Biochemist: The target is a VOC domain-containing protein from unclassified Candidatus Omnitrophota, possibly just one domain of it: MRFGHVAITVSDLERSELFYEHVFGFLRIDKIRDKEFTISIMKKDGIVLELFSALNSLSFPGYRKNLETDLRTCGVKHFAFSVDDIEKEYNRLKDKGVEFLTGIKSLNAKTRYFFIRDPDGIFIEIVQDNE

The starting design is a 92-residue minibinder: MEEKREVEVKILIDKNSKGNLQVYLEVEIIRDGRRQFNIGKPKDLEEAKKIIESMIRKILADDEEYAERVIDEALEQIKDSGNQKVKLRIKQ

Folding the sequences together gives this model.
Amino acid sequence: MRFGHVAITVSDLERSELFYEHVFGFLRIDKIRDKEFTISIMKKDGIVLELFSALNSLSFPGYRKNLETDLRTCGVKHFAFSVDDIEKEYNRLKDKGVEFLTGIKSLNAKTRYFFIRDPDGIFIEIVQDNE
Amino acid sequence: MEEKREVEVKILIDKNSKGNLQVYLEVEIIRDGRRQFNIGKPKDLEEAKKIIESMIRKILADDEEYAERVIDEALEQIKDSGNQKVKLRIKQ
Repeated sequence: MRFGHVAITVSDLERSELFYEHVFGFLRIDKIRDKEFTISIMKKDGIVLELFSALNSLSFPGYRKNLETDLRTCGVKHFAFSVDDIEKEYNRLKDKGVEFLTGIKSLNAKTRYFFIRDPDGIFIEIVQDNE
Repeated sequence: MEEKREVEVKILIDKNSKGNLQVYLEVEIIRDGRRQFNIGKPKDLEEAKKIIESMIRKILADDEEYAERVIDEALEQIKDSGNQKVKLRIKQ
């Protein structure tokens, strides 16, 4: 058994495809369409991200747009990318114009992180773990 | 010898999950495959147009006349209101 994919619903499929392609280097490898959903299958380095687009999608709820209240909510929280150099990644993402939720913070002596938002406000964690 | 370049510009002007205006801009020079992408956070459409102009000038800095033509074509297609997607393909 191995990890297969993460799936997210997005409000504008083309916008999200551009974001994940240009910001994180994902490539769309397939697109699945039925009456109510279009799904872009995006892949980078063995990681699979599925972007769901629905005709009548529901808005991302307000209590999940705030990190503190989202952490208290049962369910999937966020996904994260581990990086070797968090300052370099922070500056790269800043140059791309992404929306930052936090600056670089320390969890403990070996772990530093920050959060950004995707185009729909979904939290993405960038983490450097030195061990 | 005249070198022809084709530029594809994708512009998405939309509101994010907080209702704030954002511009997603991709510029691709088809013949050499160079691509640039940026997210602008303008307060209004006038500022959005300035961001679009600045980005196109940066990627086409080596040919100011062509950059101005690409900018003019892009700005002509932007409407004054609403969420919109603009895609254009420019040849010299």

Where do they meet?

Structural biologist: Every structure and binding effect we discuss is computed, not measured. The target offers a helical surface with hydrophobic L18 and F19, flanked by E14, R15, E21 and H22. Beside it lie target P119 and the stretch from D95 to E99. The binder covers this site mainly with its strands.

Biochemist: Might the binder's F37L variant be expected to bind the target more poorly?

Structural biologist: Yes, much poorer binding is expected. Binder F37, on strand 3, rests against target L18 and H22, and with leucine no reliable bound arrangement emerges. Leucine is still hydrophobic, so the ring's size or flat shape probably matters.

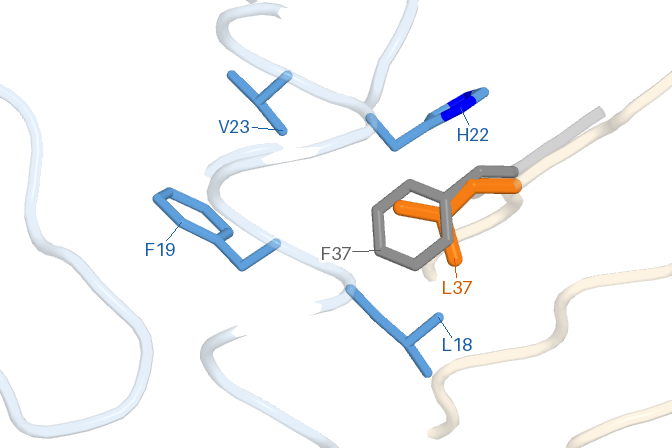
F37L, with the old side chain in gray, the new one in orange, and target L18, F19, H22 and V23 in blue. Dashes in these pictures mark polar contacts in a single prediction; the discussion ignores those that don't recur across predictions.

Biochemist: Does Y24E show enhanced affinity over the current lead, our starting design?

Structural biologist: No, predicted affinity is greatly diminished. Binder Y24, on strand 2, lies against target R15 and P119, while the variant cannot be placed with confidence. Glutamate could in principle pair with arginine, but it seems a poor substitute for a broad aromatic surface.

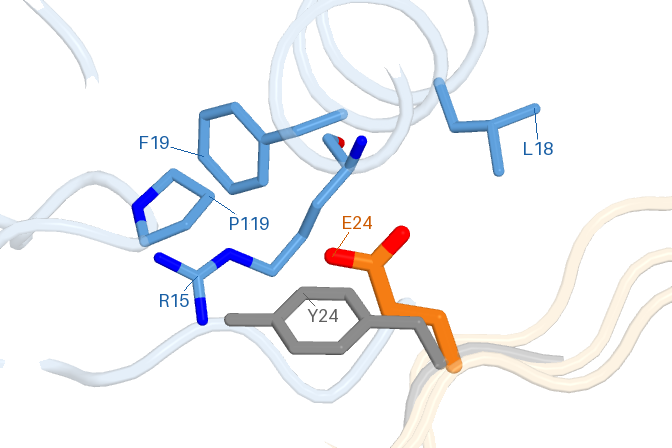
Y24E, overlaid on the earlier design's pose, with target R15, L18, F19 and P119.

Biochemist: Up, down or flat: how do E26D and F37Y together affect binding?

Structural biologist: Sharply down, in the prediction. Binder E26, on strand 2, hydrogen-bonds to target H22, which binder F37 also touches. The variant has no dependable pose. Aspartate shortens the reach and tyrosine adds a hydroxyl near hydrophobic surface; either could be responsible.

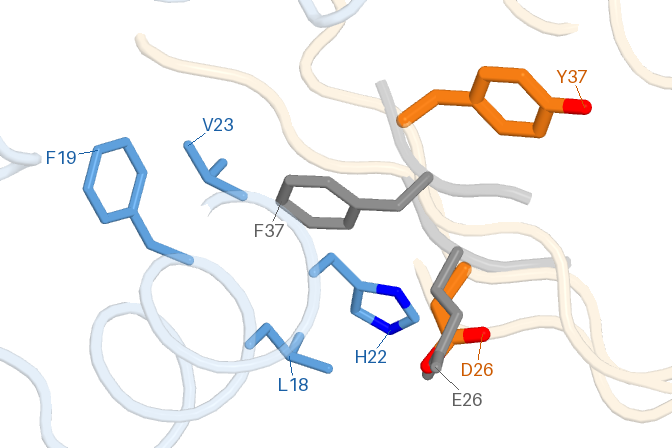
F37Y and E26D, overlaid on the earlier pose, with target L18, F19, H22 and V23.

Biochemist: Does K15I bind less well than the current lead?

Structural biologist: Yes, it is predicted to bind less well. Binder K15, on strand 1, only grazes target R15, and isoleucine makes no lasting contact. Nearby, binder S17 loses hydrogen bonds to target K65 and D120, so the cost may come from disturbing that binder loop.

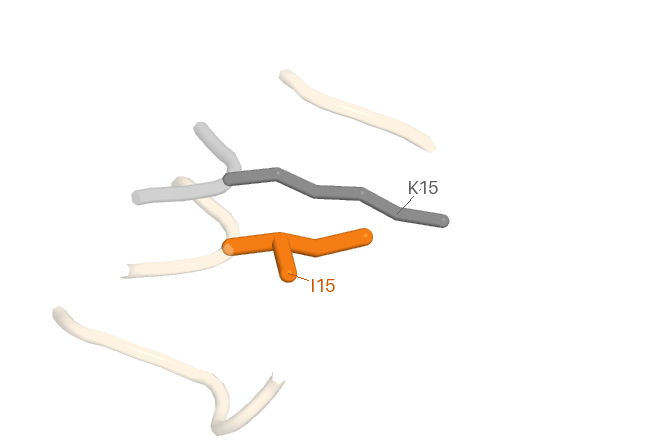
K15I, with no target residue close enough to be drawn.

Biochemist: Briefly: R35V plus K41P, and binding?

Structural biologist: The pair severely impairs predicted binding. Binder R35, on strand 3, forms a salt bridge with target E21 and a hydrogen bond with H22. Binder K41, in a loop, hydrogen-bonds to the backbone of target V98. No convincing complex remains, perhaps because valine removes the charge, or because proline constrains the loop and cannot donate a hydrogen bond.

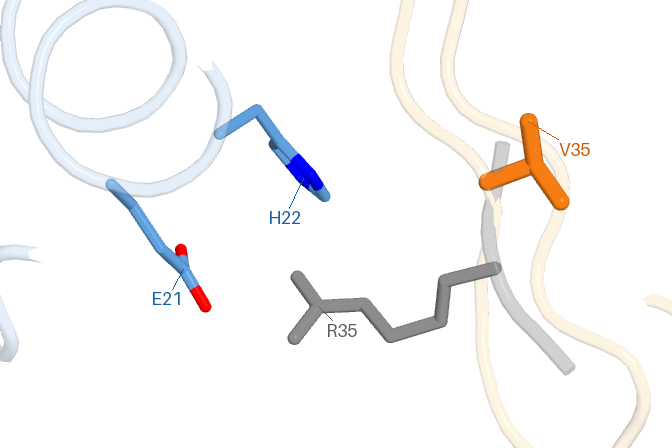
R35V, overlaid on the earlier pose, with target E21 and H22.

Biochemist: Would you expect Q22A to bind more poorly?

Structural biologist: Yes, far poorer binding is expected. Binder Q22, on strand 2, only brushes target E99, yet alanine leaves the binder's placement uncertain. That faint contact doesn't explain so large a loss.

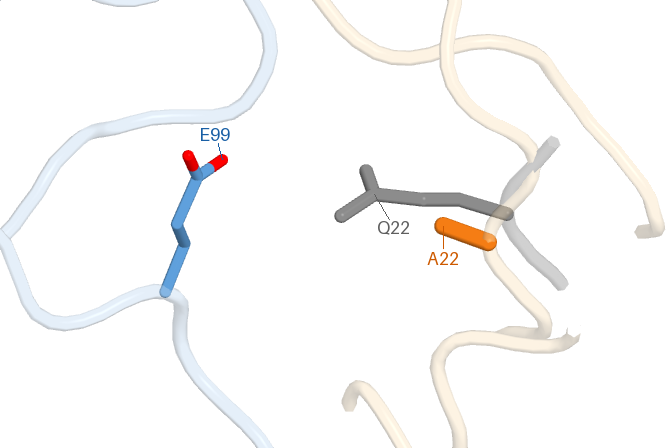
Q22A, overlaid on the earlier pose, with target E99.

Biochemist: Is affinity enhanced by N16D with R69K?

Structural biologist: No, computed affinity is much diminished, and no trustworthy pose appears. Binder N16, on strand 1, skims target E99 and P119, while binder R69, on helix 2, has no regular target contact. Aspartate might be repelled by target E99, but this trial cannot separate the edits.

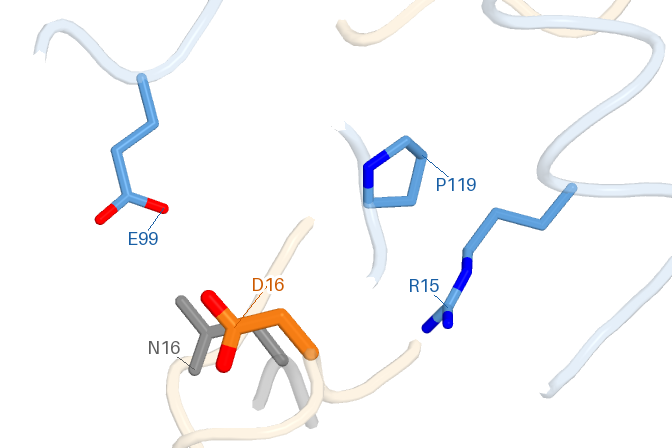
N16D, overlaid on the earlier pose, with target R15, E99 and P119.

Biochemist: R35K with F37L: up, down or flat?

Structural biologist: Far down, as modelled, with no settled pose. Lysine keeps the charge that binder R35 presents to target E21, but leucine again removes the ring from target L18 and H22. F37L alone is similarly damaging, so we learn little about the lysine.

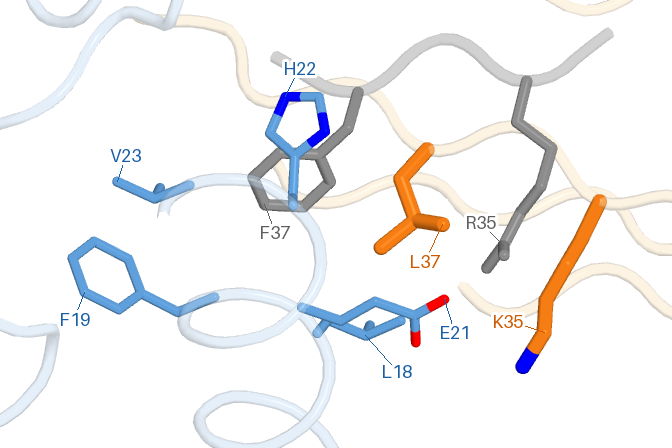
F37L and R35K, with target L18, F19, E21, H22 and V23.

Biochemist: Does K10I bind the target less well?

Structural biologist: Yes, much less well, by prediction. Binder K10, on strand 1, leans on target L18, and the variant finds no clear seat. Isoleucine might seem a natural partner for leucine, but lysine's reach, flexibility or charge may matter more here.

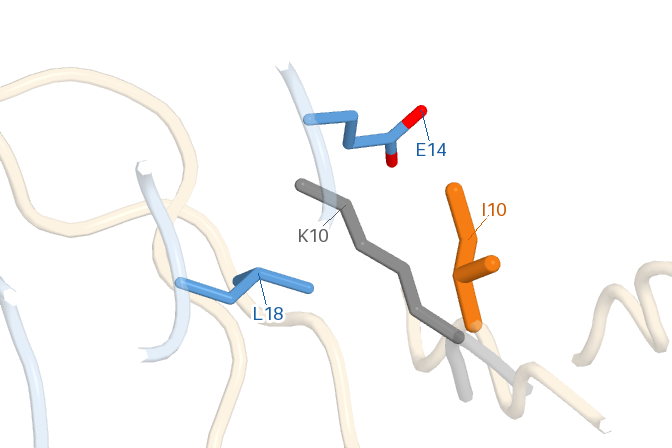
K10I, overlaid on the earlier pose, with target E14 and L18.

Biochemist: In brief, what do D14R and E26N do to binding?

Structural biologist: They are predicted to impair it heavily, leaving the pose unresolved. Binder D14, on strand 1, sits near the like-charged target D12 but forms a salt bridge with target R15. Arginine could relieve one repulsion only to create another. Asparagine at binder position 26 might also fall short of target H22.

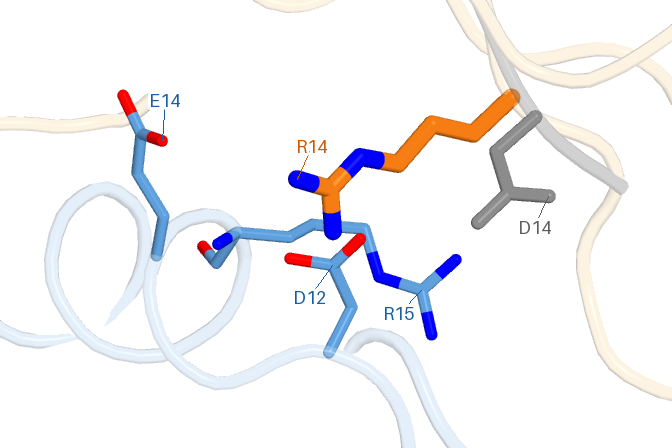
D14R, overlaid on the earlier pose, with target D12, E14 and R15.

Biochemist: Might R35S with N38D bind more poorly?

Structural biologist: Yes, poorer binding is expected. Serine loses the salt bridge to target E21 and scarcely reaches H22. Binder N38, on strand 3, hydrogen-bonds to the backbone of target D95, whereas aspartate, lacking a side-chain donor, only grazes D95 and K96. Binder S17 also loses its hold on target K65 and D120. Any of these losses could contribute.

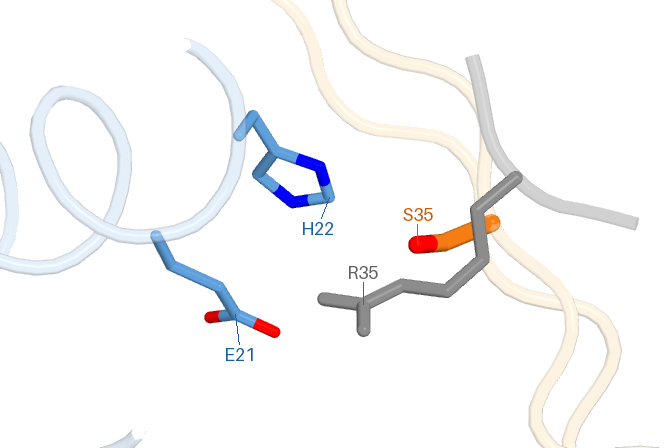
R35S, with target E21 and H22.

Biochemist: Does D14Y with R35Q enhance affinity over the current lead?

Structural biologist: No, modelled affinity is strongly diminished, with no credible pose. Both edits neutralize a salt-bridge partner, one for target R15 and the other for target E21. That is a plausible cause, though each edit's share is unknown.

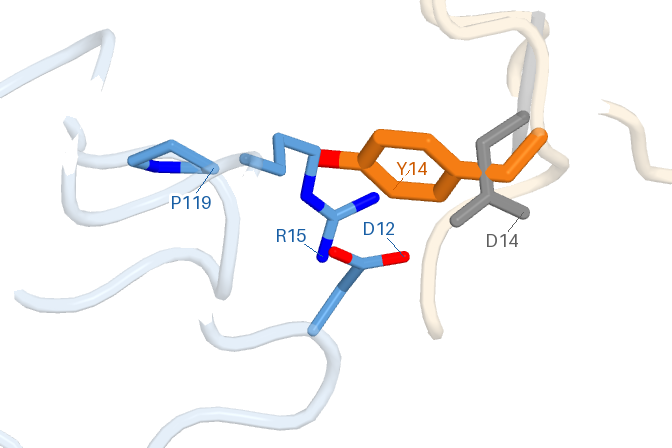
D14Y, overlaid on the earlier pose, with target D12, R15 and P119.

Biochemist: Up, down or flat for K41D?

Structural biologist: Predicted binding goes steeply down. Binder K41 bonds to the backbone of target V98 and lies against E99, while the variant has no reliable placement. Aspartate's side chain cannot donate a hydrogen bond, and its charge probably repels that glutamate.

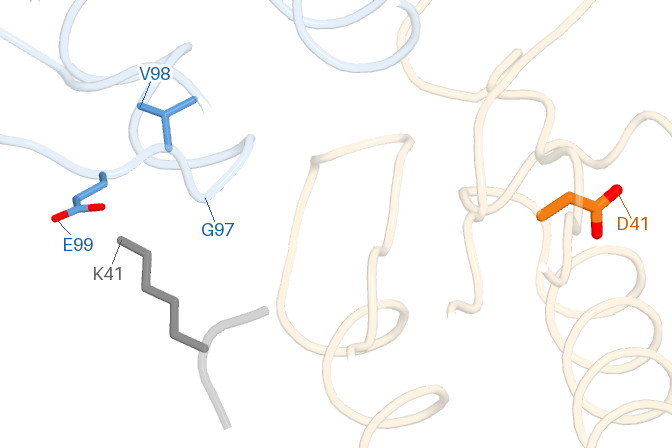
K41D, overlaid on the earlier pose, with target G97, V98 and E99.

Biochemist: Does L12V with I39L bind less well than the current lead?

Structural biologist: Yes, far less well in the prediction, and the pose becomes uncertain. Binder L12, on strand 1, rests on target R15. Binder I39, on strand 3, fits against target F19, G97 and V98 and pairs backbone to backbone with K96. Both replacements stay hydrophobic, suggesting that shape matters at one or both positions.

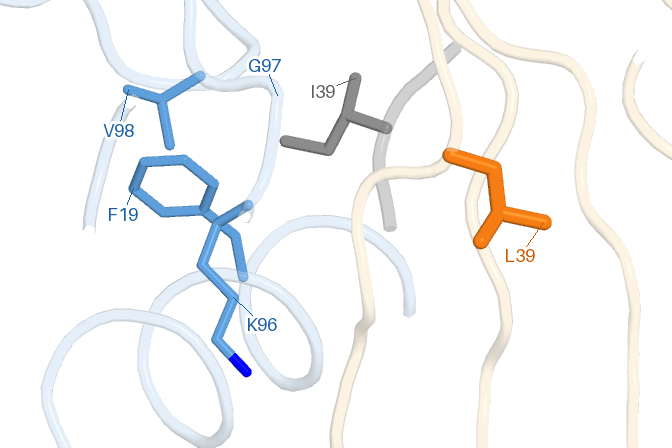
I39L, overlaid on the earlier pose, with target F19, K96, G97 and V98.

Biochemist: Briefly: N38Q and binding?

Structural biologist: It improves predicted binding, and this variant becomes the current lead. Glutamine keeps asparagine's hydrogen bond to the backbone of target D95, adds one to the backbone of K96, and nestles against K96. The extra methylene probably gives the amide a more useful reach. Elsewhere, binder L12 gains contact with target E14, though some interactions go, including the hydrogen bond from binder R35 to target H22.

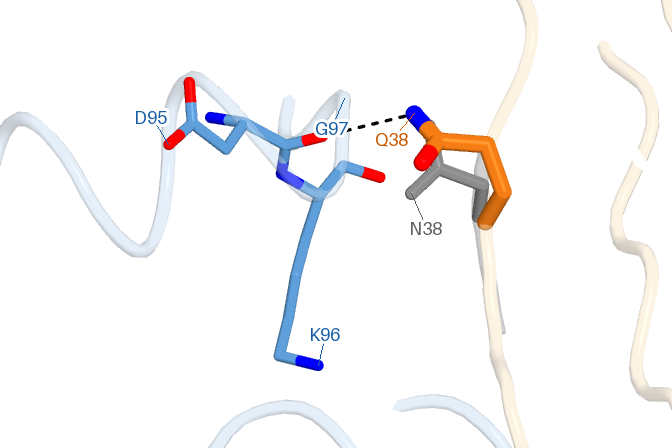
N38Q, with target D95, K96 and G97.

Biochemist: With N38Q carried forward, might K10Y be expected to bind more poorly?

Structural biologist: Yes, much poorer binding is expected. In the current lead, binder K10 just brushes target E14. Tyrosine settles against target L18, but binder L12 loses target E14, binder K15 loses a backbone hydrogen bond to target R15, and binder S17 leaves target D120. The ring may gain its contact at their expense.

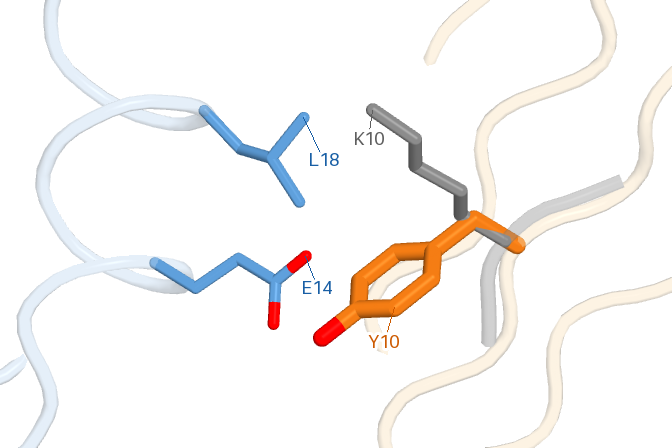
K10Y, with target E14 and L18.

Biochemist: Does Q36D show enhanced affinity over the current lead?

Structural biologist: No, predicted affinity is comparable, and the edit is not kept. Neither residue at this strand 3 position steadily touches the target, which probably explains the tolerance. Binder S17 loses contact with target D120 at no apparent cost.

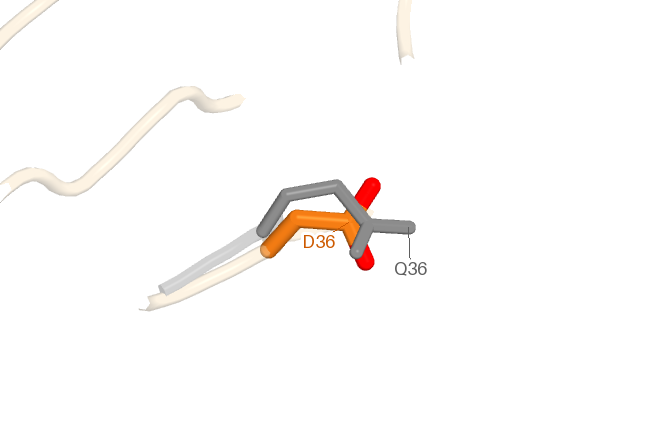
Q36D, with no target residue close enough to be drawn.

Biochemist: L12I with R35K: does binding go up, down or flat?

Structural biologist: Up, by prediction, and both edits are kept. Isoleucine lies against target E14 and R15 as leucine does. Lysine, like arginine, forms a salt bridge with target E21 and touches H22. Binder S17 again loses target D120. These contacts don't explain the gain, and neither edit can be credited alone.

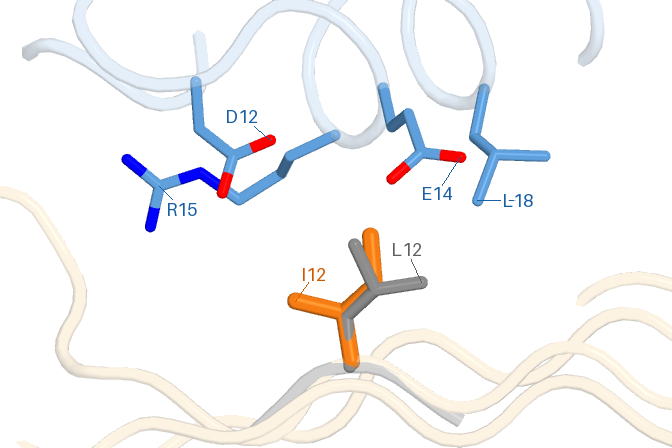
L12I, with target D12, E14, R15 and L18.

Biochemist: Which design is best overall?

Structural biologist: The one carrying L12I, R35K and N38Q, which has a confidently modelled interface and is predicted to bind far better than the start: MEEKREVEVKIIIDKNSKGNLQVYLEVEIIRDGRKQFQIGKPKDLEEAKKIIESMIRKILADDEEYAERVIDEALEQIKDSGNQKVKLRIKQ

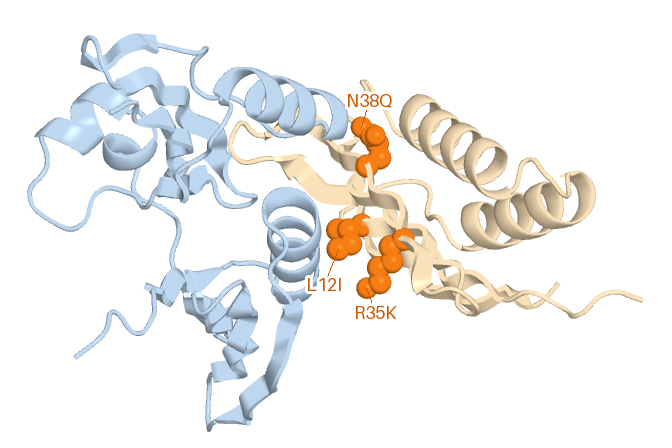
The whole final complex, with the target in pale blue, the binder in pale orange, and side chains that differ from the start as orange spheres.

Biochemist: So what does this target want from a binder?

Structural biologist: The predictions favor an aromatic center, with binder Y24 against target R15, F19 and P119, and binder F37 against target L18 and H22. Alongside, they favor glutamine at binder position 38, bonding to the backbone of target D95 and K96.

Other preferences are less certain because they come from paired edits. The best design has isoleucine at binder position 12 against target E14 and R15, and at 39 against target G97 and V98. Binder E26 hydrogen-bonds to target H22, and opposite charges meet where binder D14 faces target R15 and binder K35 faces target E21. Binder K85, never edited, forms salt bridges with target D12 and E14.

The predictions disfavor leucine at binder position 37, acids at 24 or 41, and the hydrophobic replacements tried for binder K10 and K15. They also favor keeping binder Q22, which hydrogen-bonds to target R15 in the final design: a residue with little initial contact is not necessarily free to change.